# A nanobody against a polar site on Streptomyces levanase

The site considered here on Streptomyces levanase offers little hydrophobic surface. It consists of threonine-rich and charged loops beside strands that carry both acidic and basic side chains. A binder has to displace water from these groups and supply suitable partners in return. All structures and outcomes below are model predictions, and none comes from an experiment.

Target sequence: MSWENAPGGKRYMIGWMNNWDYGQSIPTSPWRSAQSIPREMALRTINGRIRLTSKPVGSLESLRNKRPITASDVTVKNTSKPLIGPAAGNKALDIEATFSLKDADRFGLKARTGAGGEETVIGYDTTTQELYVDRTHSGAVDFNSTFPGVQTAPLKAKNGKVKLRILVDWSSVEVFGGNGEAVITDQIFPDPSSTGVEVFAEGGTATLDHMQAWQLKSIWR

The starting binder is a 117-residue nanobody (VHH): QVQLVESGGGLVQAGGSLRLSCAASGIPISRYAMAWYRQDPGKQRALVARILGVGTPTYDDSVKGRFTISRDNAKNTVHLQMNSLKPEDTAVYYCNASQLLYKGDYWGQGTQVTVSS

Predicted structure:
């Protein structure tokens, strides 16, 4: 192994997304990162402060297939459970998930899971109150020592719940927390066959109240 | 500089109560899991009670119903209310602040609790 873990990717994407919002209007500006998905920007009052928030544009929902995979009331304690097995065409997913807080340190979903144990972790850390994406085992990570890493964004639970929207694509994951106050975008290079999704909890129990996962049509064809 | 300073330990008769306090400086406790650990002579530190940044408390089974962990974010302090104390509760109690994603792991110097029979 000639490369070290790299936390830098998440900082670039978070910083670029927040900074680019003013200088590059959706839908007319090209993204300067690996992102290709347009965003809606809004000013909102969150925790007593005005915040700039970002959400996927509403027209993205027109790319969803008609038959989502669903899960409800899935409890996990110190484990992972599969929700979506590997199947052709699951590389591009639009996932909406709501979790109830219990006593776990961390919980969330793992995307692009594969037989070799690769995974991209989309989680919530209840100790720091942060959304995070951990790509340290997401596939090809050794090509640059600064590539593997964990990216974070502050996110407070609302009414004891955490809402996530996760856009999984061939070489990226984009995560929107809450009402768009937390956004993380990462490039990933998983094996093409790694198309699984799992739910997990660490250090205790969490409940996935509801999940819907739609396969997305290609926006470029 | 991060400091955690415990207070409130001491000698108490069995059945009595103590309230431990941990004053934190250099970090906002709302961004940490705060915990109380105890160390019996000759043993490793063991978790007694923990409170997450989101506010959820958890307890070792041996102290449930007798001990209550709480925090005051405005004063940046964490407390352990210890009721119905037993001689087996005699130990050095340590305050801990941790963040798993950011190598944050801070400890106080400990405060002695001694429960006489």
């Amino acid at each position: 192994m000639s490369w070290e873990n790299a936390p830098g990717g998440k900082r670039y994407m978070i910083g670029w997304m927040n900074n680019w919002d003013y200088g590059q209007s959706i839908p007319t500006s090209p993204w300067r990162s690996a992102q290709s998905i347009p965003r809606e920007m809004a000013l909102r009052t969150i925790n007593g402060r005005i915040r700039l928030t970002s959400k996927p544009v509403g027209s993205l929902e027109s790319l969803r297939n008609k038959r989502p995979i669903t899960a409800s009331d899935v409890t996990v304690k110190n484990t992972s459970k599969p929700l979506i097995g590997p199947a052709a065409g699951n590389k591009a997913l639009d996932i909406e998930a709501t979790f109830s807080l219990k006593d776990a340190d961390r919980f969330g979903l793992k995307a692009r899971t594969g037989a070799g144990g690769e995974e991209t972790v989309i989680g919530y850390d209840t100790t720091t109150q942060e959304l995070y994406v951990d790509r340290t085992h997401s596939g090809a990570v050794d090509f640059n020592s600064t590539f593997p890493g964990v990216q974070t964004a502050p996110l407070k639970a609302k009414n004891g719940k955490v809402k996530l929207r996760i856009l999984v694509d061939w070489s990226s994951v984009e995560v929107f927390g809450g009402n768009g106050e937390a956004v993380i975008t990462d490039q990933i290079f998983p094996d093409p066959s790694s198309t699984g999704v799992e739910v997990f909890a660490e250090g205790g129990t969490a409940t996935l109240d509801h999940m819907q996962a739609w396969q997305l049509k290609s926006i470029w064809r | 500089q991060v400091q955690l300073v415990e207070s409130g330990g001491g000698l108490v008769q069995a059945g009595g109560s103590l309230r431990l306090s941990c004053a934190a400086s250099g970090i906002p406790i709302s961004r940490y899991a705060m915990a109380w650990y105890r160390q019996d002579p000759g043993k490793q530190r063991a978790l007694v009670a923990r409170i997450l940044g989101v506010g959820t408390p958890t307890y070792d089974d041996s102290v449930k119903g007798r001990f209550t962990i709480s925090r005051d974010n405005a004063k940046n302090t964490v407390h352990l209310q210890m009721n119905s104390l037993k001689p087996e509760d005699t130990a050095v109690y340590y305050c801990n602040a941790s963040q798993l994603l950011y190598k944050g792991d801070y400890w106080g110097q400990g405060t002695q609790v001694t429960v006489s029979s």

Numbering runs sequentially along each chain and follows no antibody scheme. Each variant is made from, and compared with, the best design so far, called the parent.

## Around the target's Thr128, Gln129 and Asp105

The binder with glutamine 99 to threonine is predicted to be a far weaker hit than the parent. Gln99, in CDR3, rests against the target's Thr128. Threonine is shorter and branches near the backbone, which may suit this spot poorly, but the variant has no reliable pose in which to check.

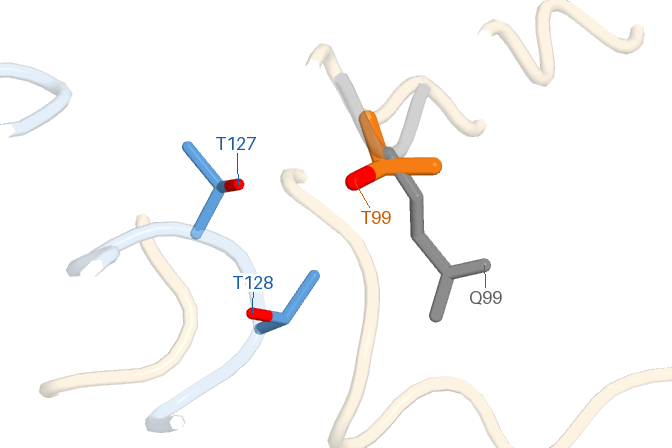
Glutamine 99 to threonine near the target's Thr127 and Thr128, with the old side chain gray, the new one orange and target residues blue. Only one of the repeated predictions is pictured each time, with dashes for its possible hydrogen bonds; only those that persist from model to model count as bonds in the text.

With serine 30 to arginine, the variant likely ranks below the parent as a binder. This CDR1 position makes a backbone hydrogen bond to the target's Gln129 with either residue. The contacts do not explain the loss, though added bulk or positive charge might.

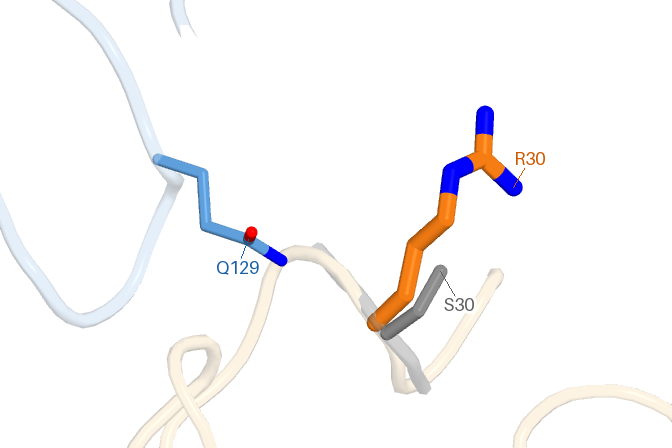
Serine 30 to arginine beside the target's Gln129.

Our model estimates that arginine 50 to lysine greatly diminishes binding. Arg50, in CDR2, forms a salt bridge with the target's Asp105, whereas the lysine variant cannot be placed with confidence. Since the charge is retained, arginine's reach and flat guanidinium group probably matter.

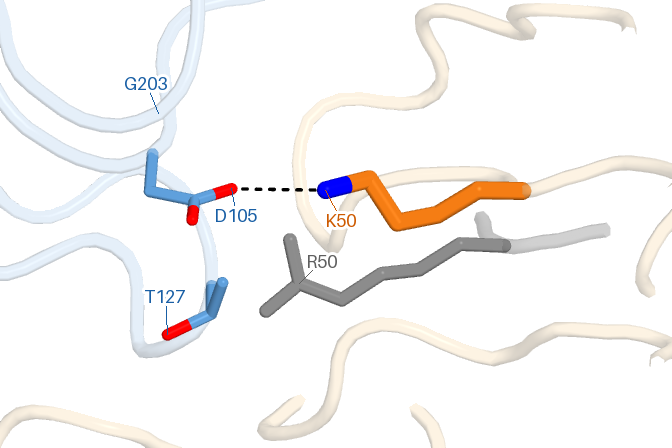
Arginine 50 to lysine with the target's Asp105, Thr127 and Gly203.

With serine 30 to aspartate, predicted binding goes up, and this variant becomes the parent. The backbone hydrogen bond to the target's Gln129 persists, and the binder's Val54 gains contact with the target's Tyr124. Taken with the arginine result, this suggests a preference for negative charge, perhaps owing to the target's Lys156, although no salt bridge appears.

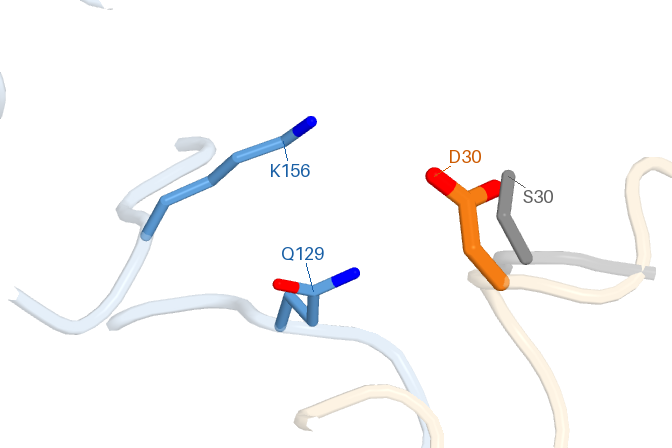
Serine 30 to aspartate with the target's Gln129 and Lys156.

## The target's Lys102 loop and the stretch from Thr127 to Glu130

Threonine 56 to isoleucine together with glutamine 99 to threonine produces modelled binding about equivalent to the parent's, so the parent stays. In CDR2, Thr56 hydrogen-bonds to the backbone of the target's Lys102 and touches Asp103; Ile56 instead lies against the target's Leu101 and Lys102. Thr99 keeps the contact with the target's Thr128, while the binder's Leu100 loses one with Asp105. Threonine 99 can thus be accommodated in this setting, though the tie may conceal opposing effects.

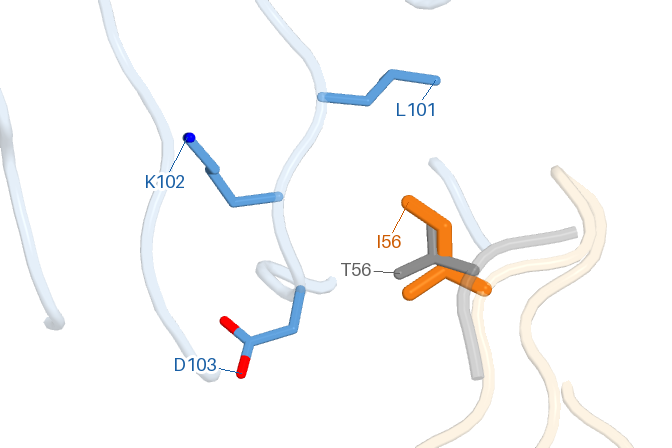
Threonine 56 to isoleucine with the target's Leu101, Lys102 and Asp103.

Our model suggests that arginine 31 to threonine severely hinders recognition of the target. The parent's Arg31, in CDR1, hydrogen-bonds to the backbone of the target's Thr128, and in the starting design it also pairs with Glu130. The variant has no trustworthy pose; threonine is presumably too short to replace arginine.

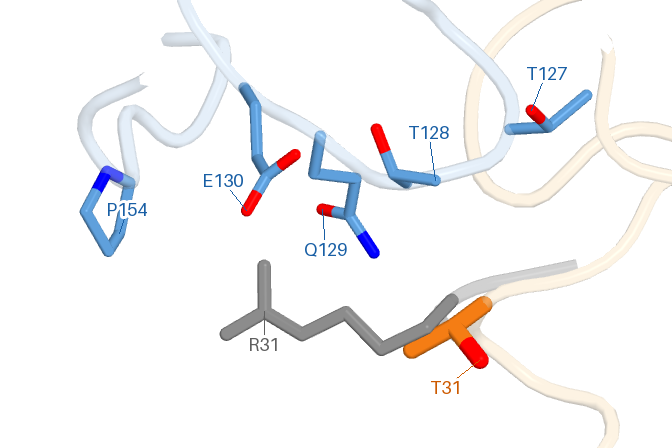
Arginine 31 to threonine near the target's Thr128, Gln129 and Glu130.

The binder with tyrosine 102 to leucine is expected to be a much weaker hit than the parent. Tyr102, in CDR3, lies against the target's Thr128 and Glu130 and hydrogen-bonds to Glu130 and Thr152. Leucine lacks both ring and hydroxyl, and with no dependable pose it is unclear which loss matters more.

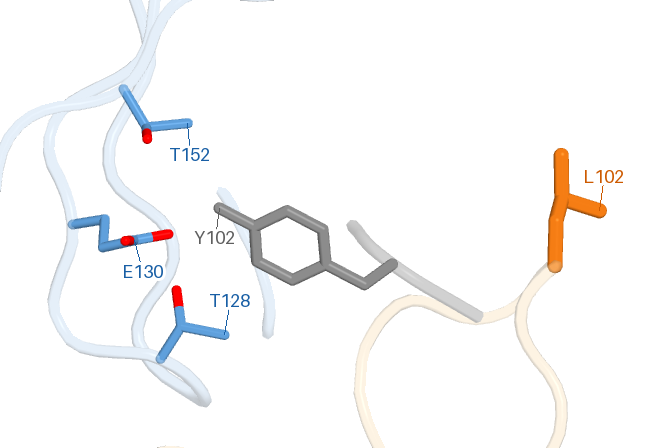
Tyrosine 102 to leucine, laid onto the parent's pose, with the target's Thr128, Glu130 and Thr152.

With tyrosine 32 to phenylalanine, the variant likely ranks alongside the parent as a binder and is not carried forward. This CDR1 residue hydrogen-bonds to the target's Thr127 backbone to backbone, and phenylalanine does the same, so the hydroxyl seems dispensable. The binder's Leu101 loses contact with the target's Tyr132 at no evident cost.

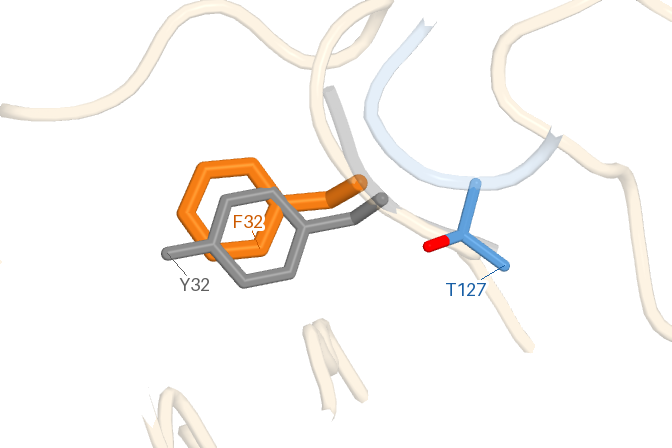
Tyrosine 32 to phenylalanine beside the target's Thr127.

## The CDR2 face

Our model estimates that threonine 56 to isoleucine, on its own, boosts binding, and the variant becomes the parent. Ile56 again gives up the hydrogen bond to the target's Lys102 backbone and the contact with Asp103 to settle against Leu101 and Lys102. Elsewhere, the binder's own Leu101 loses contact with the target's Asp125. Covering nonpolar carbon seems worth more here than the polar bond, and the earlier tie suggests that Thr99 offsets this gain.

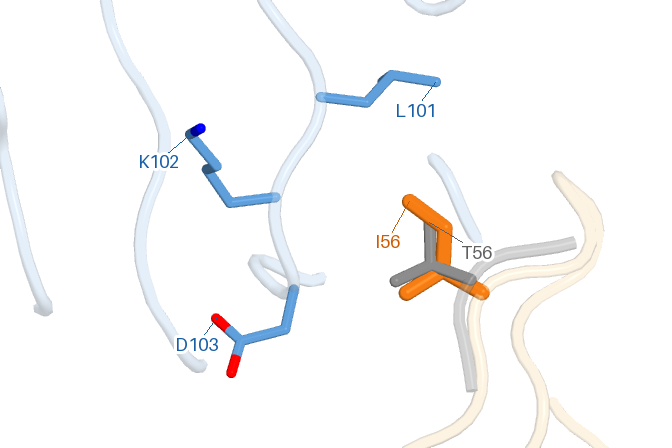
Threonine 56 to isoleucine against the target's Leu101, Lys102 and Asp103.

With arginine 50 to tyrosine, predicted binding drops sharply. A neutral ring cannot reproduce the salt bridge between Arg50 and the target's Asp105, and no convincing pose emerges. As with lysine, the result points to a need for arginine itself.

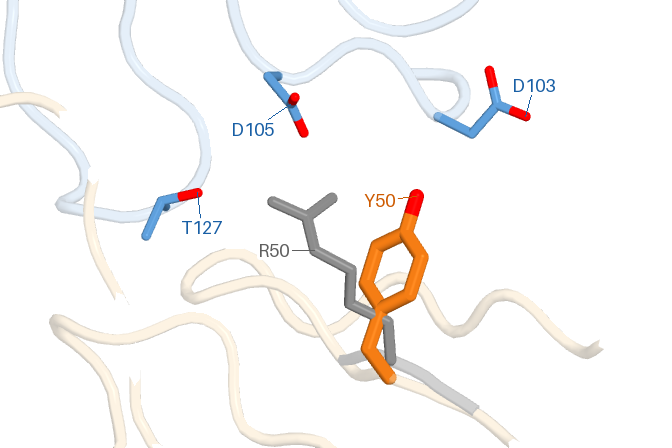
Arginine 50 to tyrosine with the target's Asp103, Asp105 and Thr127.

Glycine 53 to arginine produces far looser modelled binding than the parent's. The backbone of Gly53 hydrogen-bonds to the target's Thr126 backbone and to Gln129. The variant's placement is uncertain, but so close an approach probably leaves no room for a side chain, or needs a backbone shape that glycine adopts most easily.

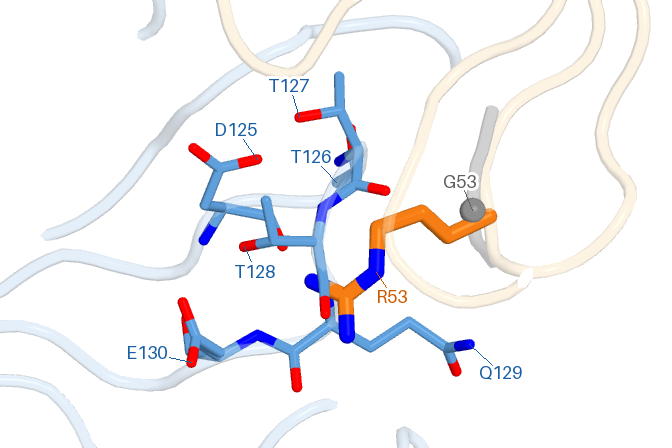
Glycine 53 to arginine, laid onto the parent's pose, with the target's residues from Asp125 to Glu130.

Our model suggests that glycine 53 to lysine with isoleucine 56 to tryptophan strongly hinders recognition. No reliable pose shows what becomes of Gly53's bonds to the target's Thr126 and Gln129, or of Ile56's fit against Leu101 and Lys102. Lysine may crowd the loop as arginine seems to, but the effect of tryptophan cannot be separated out.

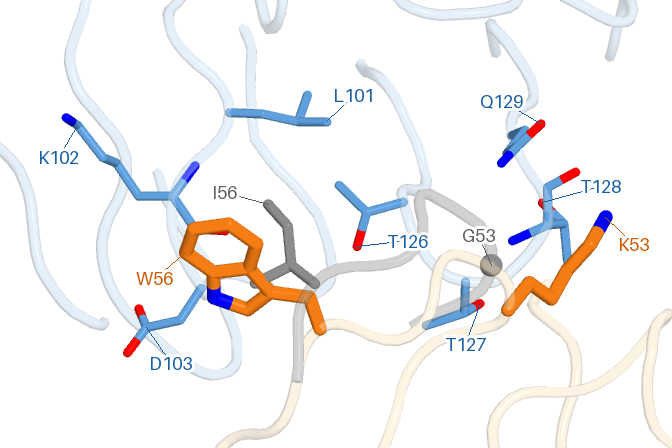
Glycine 53 to lysine and isoleucine 56 to tryptophan, with the target's Leu101 to Asp103 and Thr126 to Gln129.

## CDR3 on the target's strands

The binder with leucine 100 to glutamate and leucine 101 to methionine is predicted to be a stronger hit than the parent, and replaces it. Leu100 merely leans on the target's Arg106, whereas Glu100 forms a salt bridge with it. Met101 keeps leucine's contacts with the target's Tyr132 and Thr152 and also reaches Asp125. Charge pairing and a longer, flexible side chain could both help, but neither mutation is tested alone.

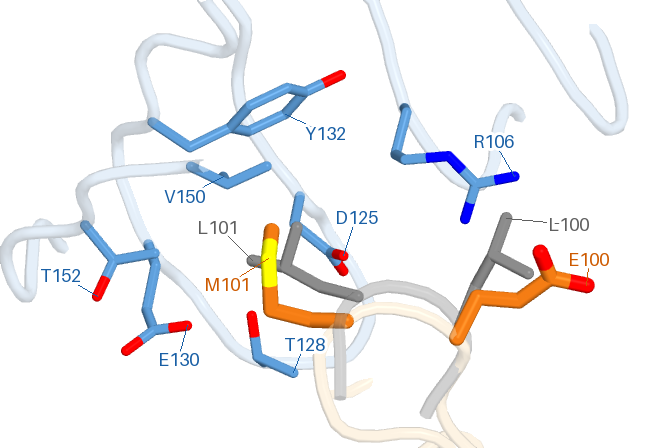
Leucine 100 to glutamate and leucine 101 to methionine, with the target's Arg106, Asp125, Tyr132 and Thr152.

## CDR2 between the target's Asp105 and Thr126

With leucine 52 to isoleucine and glycine 53 to proline, the variant likely ranks far below the parent as a binder. Leu52 sits against the target's Asp103 and Thr126, next to Gly53's backbone bonds to Thr126 and Gln129. The variant has no credible pose. Proline restricts the backbone and removes its amide hydrogen, making it the likelier cause, though isoleucine may contribute.

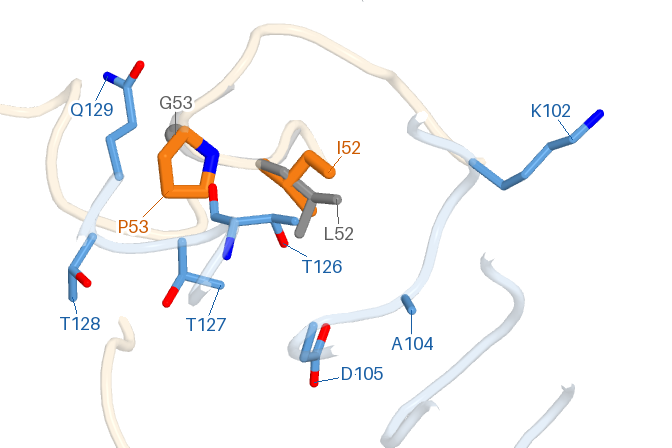
Leucine 52 to isoleucine and glycine 53 to proline, laid onto the parent's pose, with the target's Asp105 and Thr126 to Gln129.

Our model estimates that leucine 52 to lysine greatly diminishes binding. Lys52 still touches the target's Thr126, and adds a salt bridge to Asp105 and hydrogen bonds to Thr126 and the backbones of Asp103 and Ala104. The binder's Ile56 also gains a backbone bond with the target's Lys102, but loses contact with Leu101. Meanwhile, the binder's Tyr32 and Gly53 lose their bonds to the target's Thr127 and Gln129, respectively. The new polar contacts apparently cannot repay this disruption and the cost of stripping water from a charge.

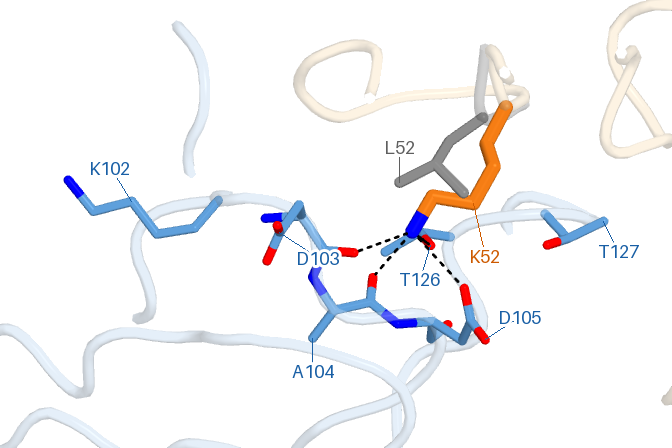
Leucine 52 to lysine among the target's Asp103, Ala104, Asp105 and Thr126.

With arginine 50 to glutamate, predicted binding falls steeply. The variant cannot be positioned reliably, but it would put an acid where Arg50 pairs with the target's Asp105. Repulsion may add to the loss of arginine, a loss that also proves costly with lysine and tyrosine.

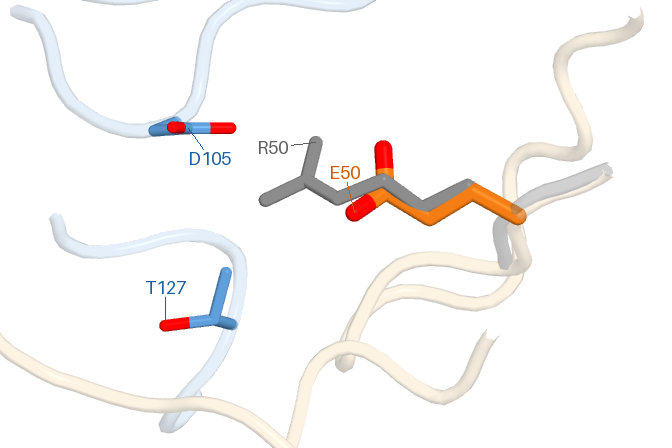
Arginine 50 to glutamate, laid onto the parent's pose, with the target's Asp105 and Thr127.

## The whole interface

The best design carries serine 30 to aspartate, threonine 56 to isoleucine, leucine 100 to glutamate and leucine 101 to methionine. It is predicted to bind far better than the starting nanobody, with a confidently modelled interface.

Final sequence: QVQLVESGGGLVQAGGSLRLSCAASGIPIDRYAMAWYRQDPGKQRALVARILGVGIPTYDDSVKGRFTISRDNAKNTVHLQMNSLKPEDTAVYYCNASQEMYKGDYWGQGTQVTVSS

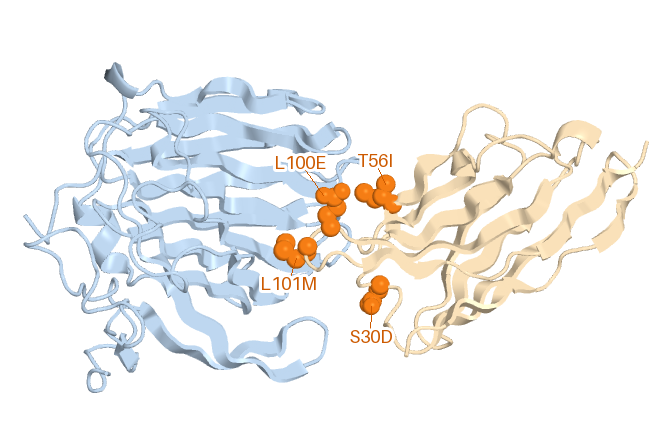
The final complex, with the target pale blue, the binder pale orange and side chains that differ from the start as orange spheres.

The predictions favor a binder that holds the target's Thr126 to Gln129 stretch through backbone hydrogen bonds from positions 30, 32, 53 and 54, with glycine at 53. Long polar side chains support this grip: Arg31 at the target's Thr128 and Glu130, Arg50 at Asp105, and Tyr102 at Glu130 and Thr152. Position 32 accepts either tyrosine or phenylalanine.

The models also prefer aspartate at 30, leucine at 52, isoleucine at 56 against the target's Leu101 and Lys102, and glutamine at 99. Glu100 facing the target's Arg106 and Met101 against Tyr132 are favored as a pair.

They argue against arginine at 30, lysine at 52, a side chain at 53, and replacing Arg31, Arg50 or Tyr102, even by a residue of like charge in the case of Arg50. Extra polar contacts appear to be a poor trade when they disturb the backbone bonds to the target's threonine-rich loop.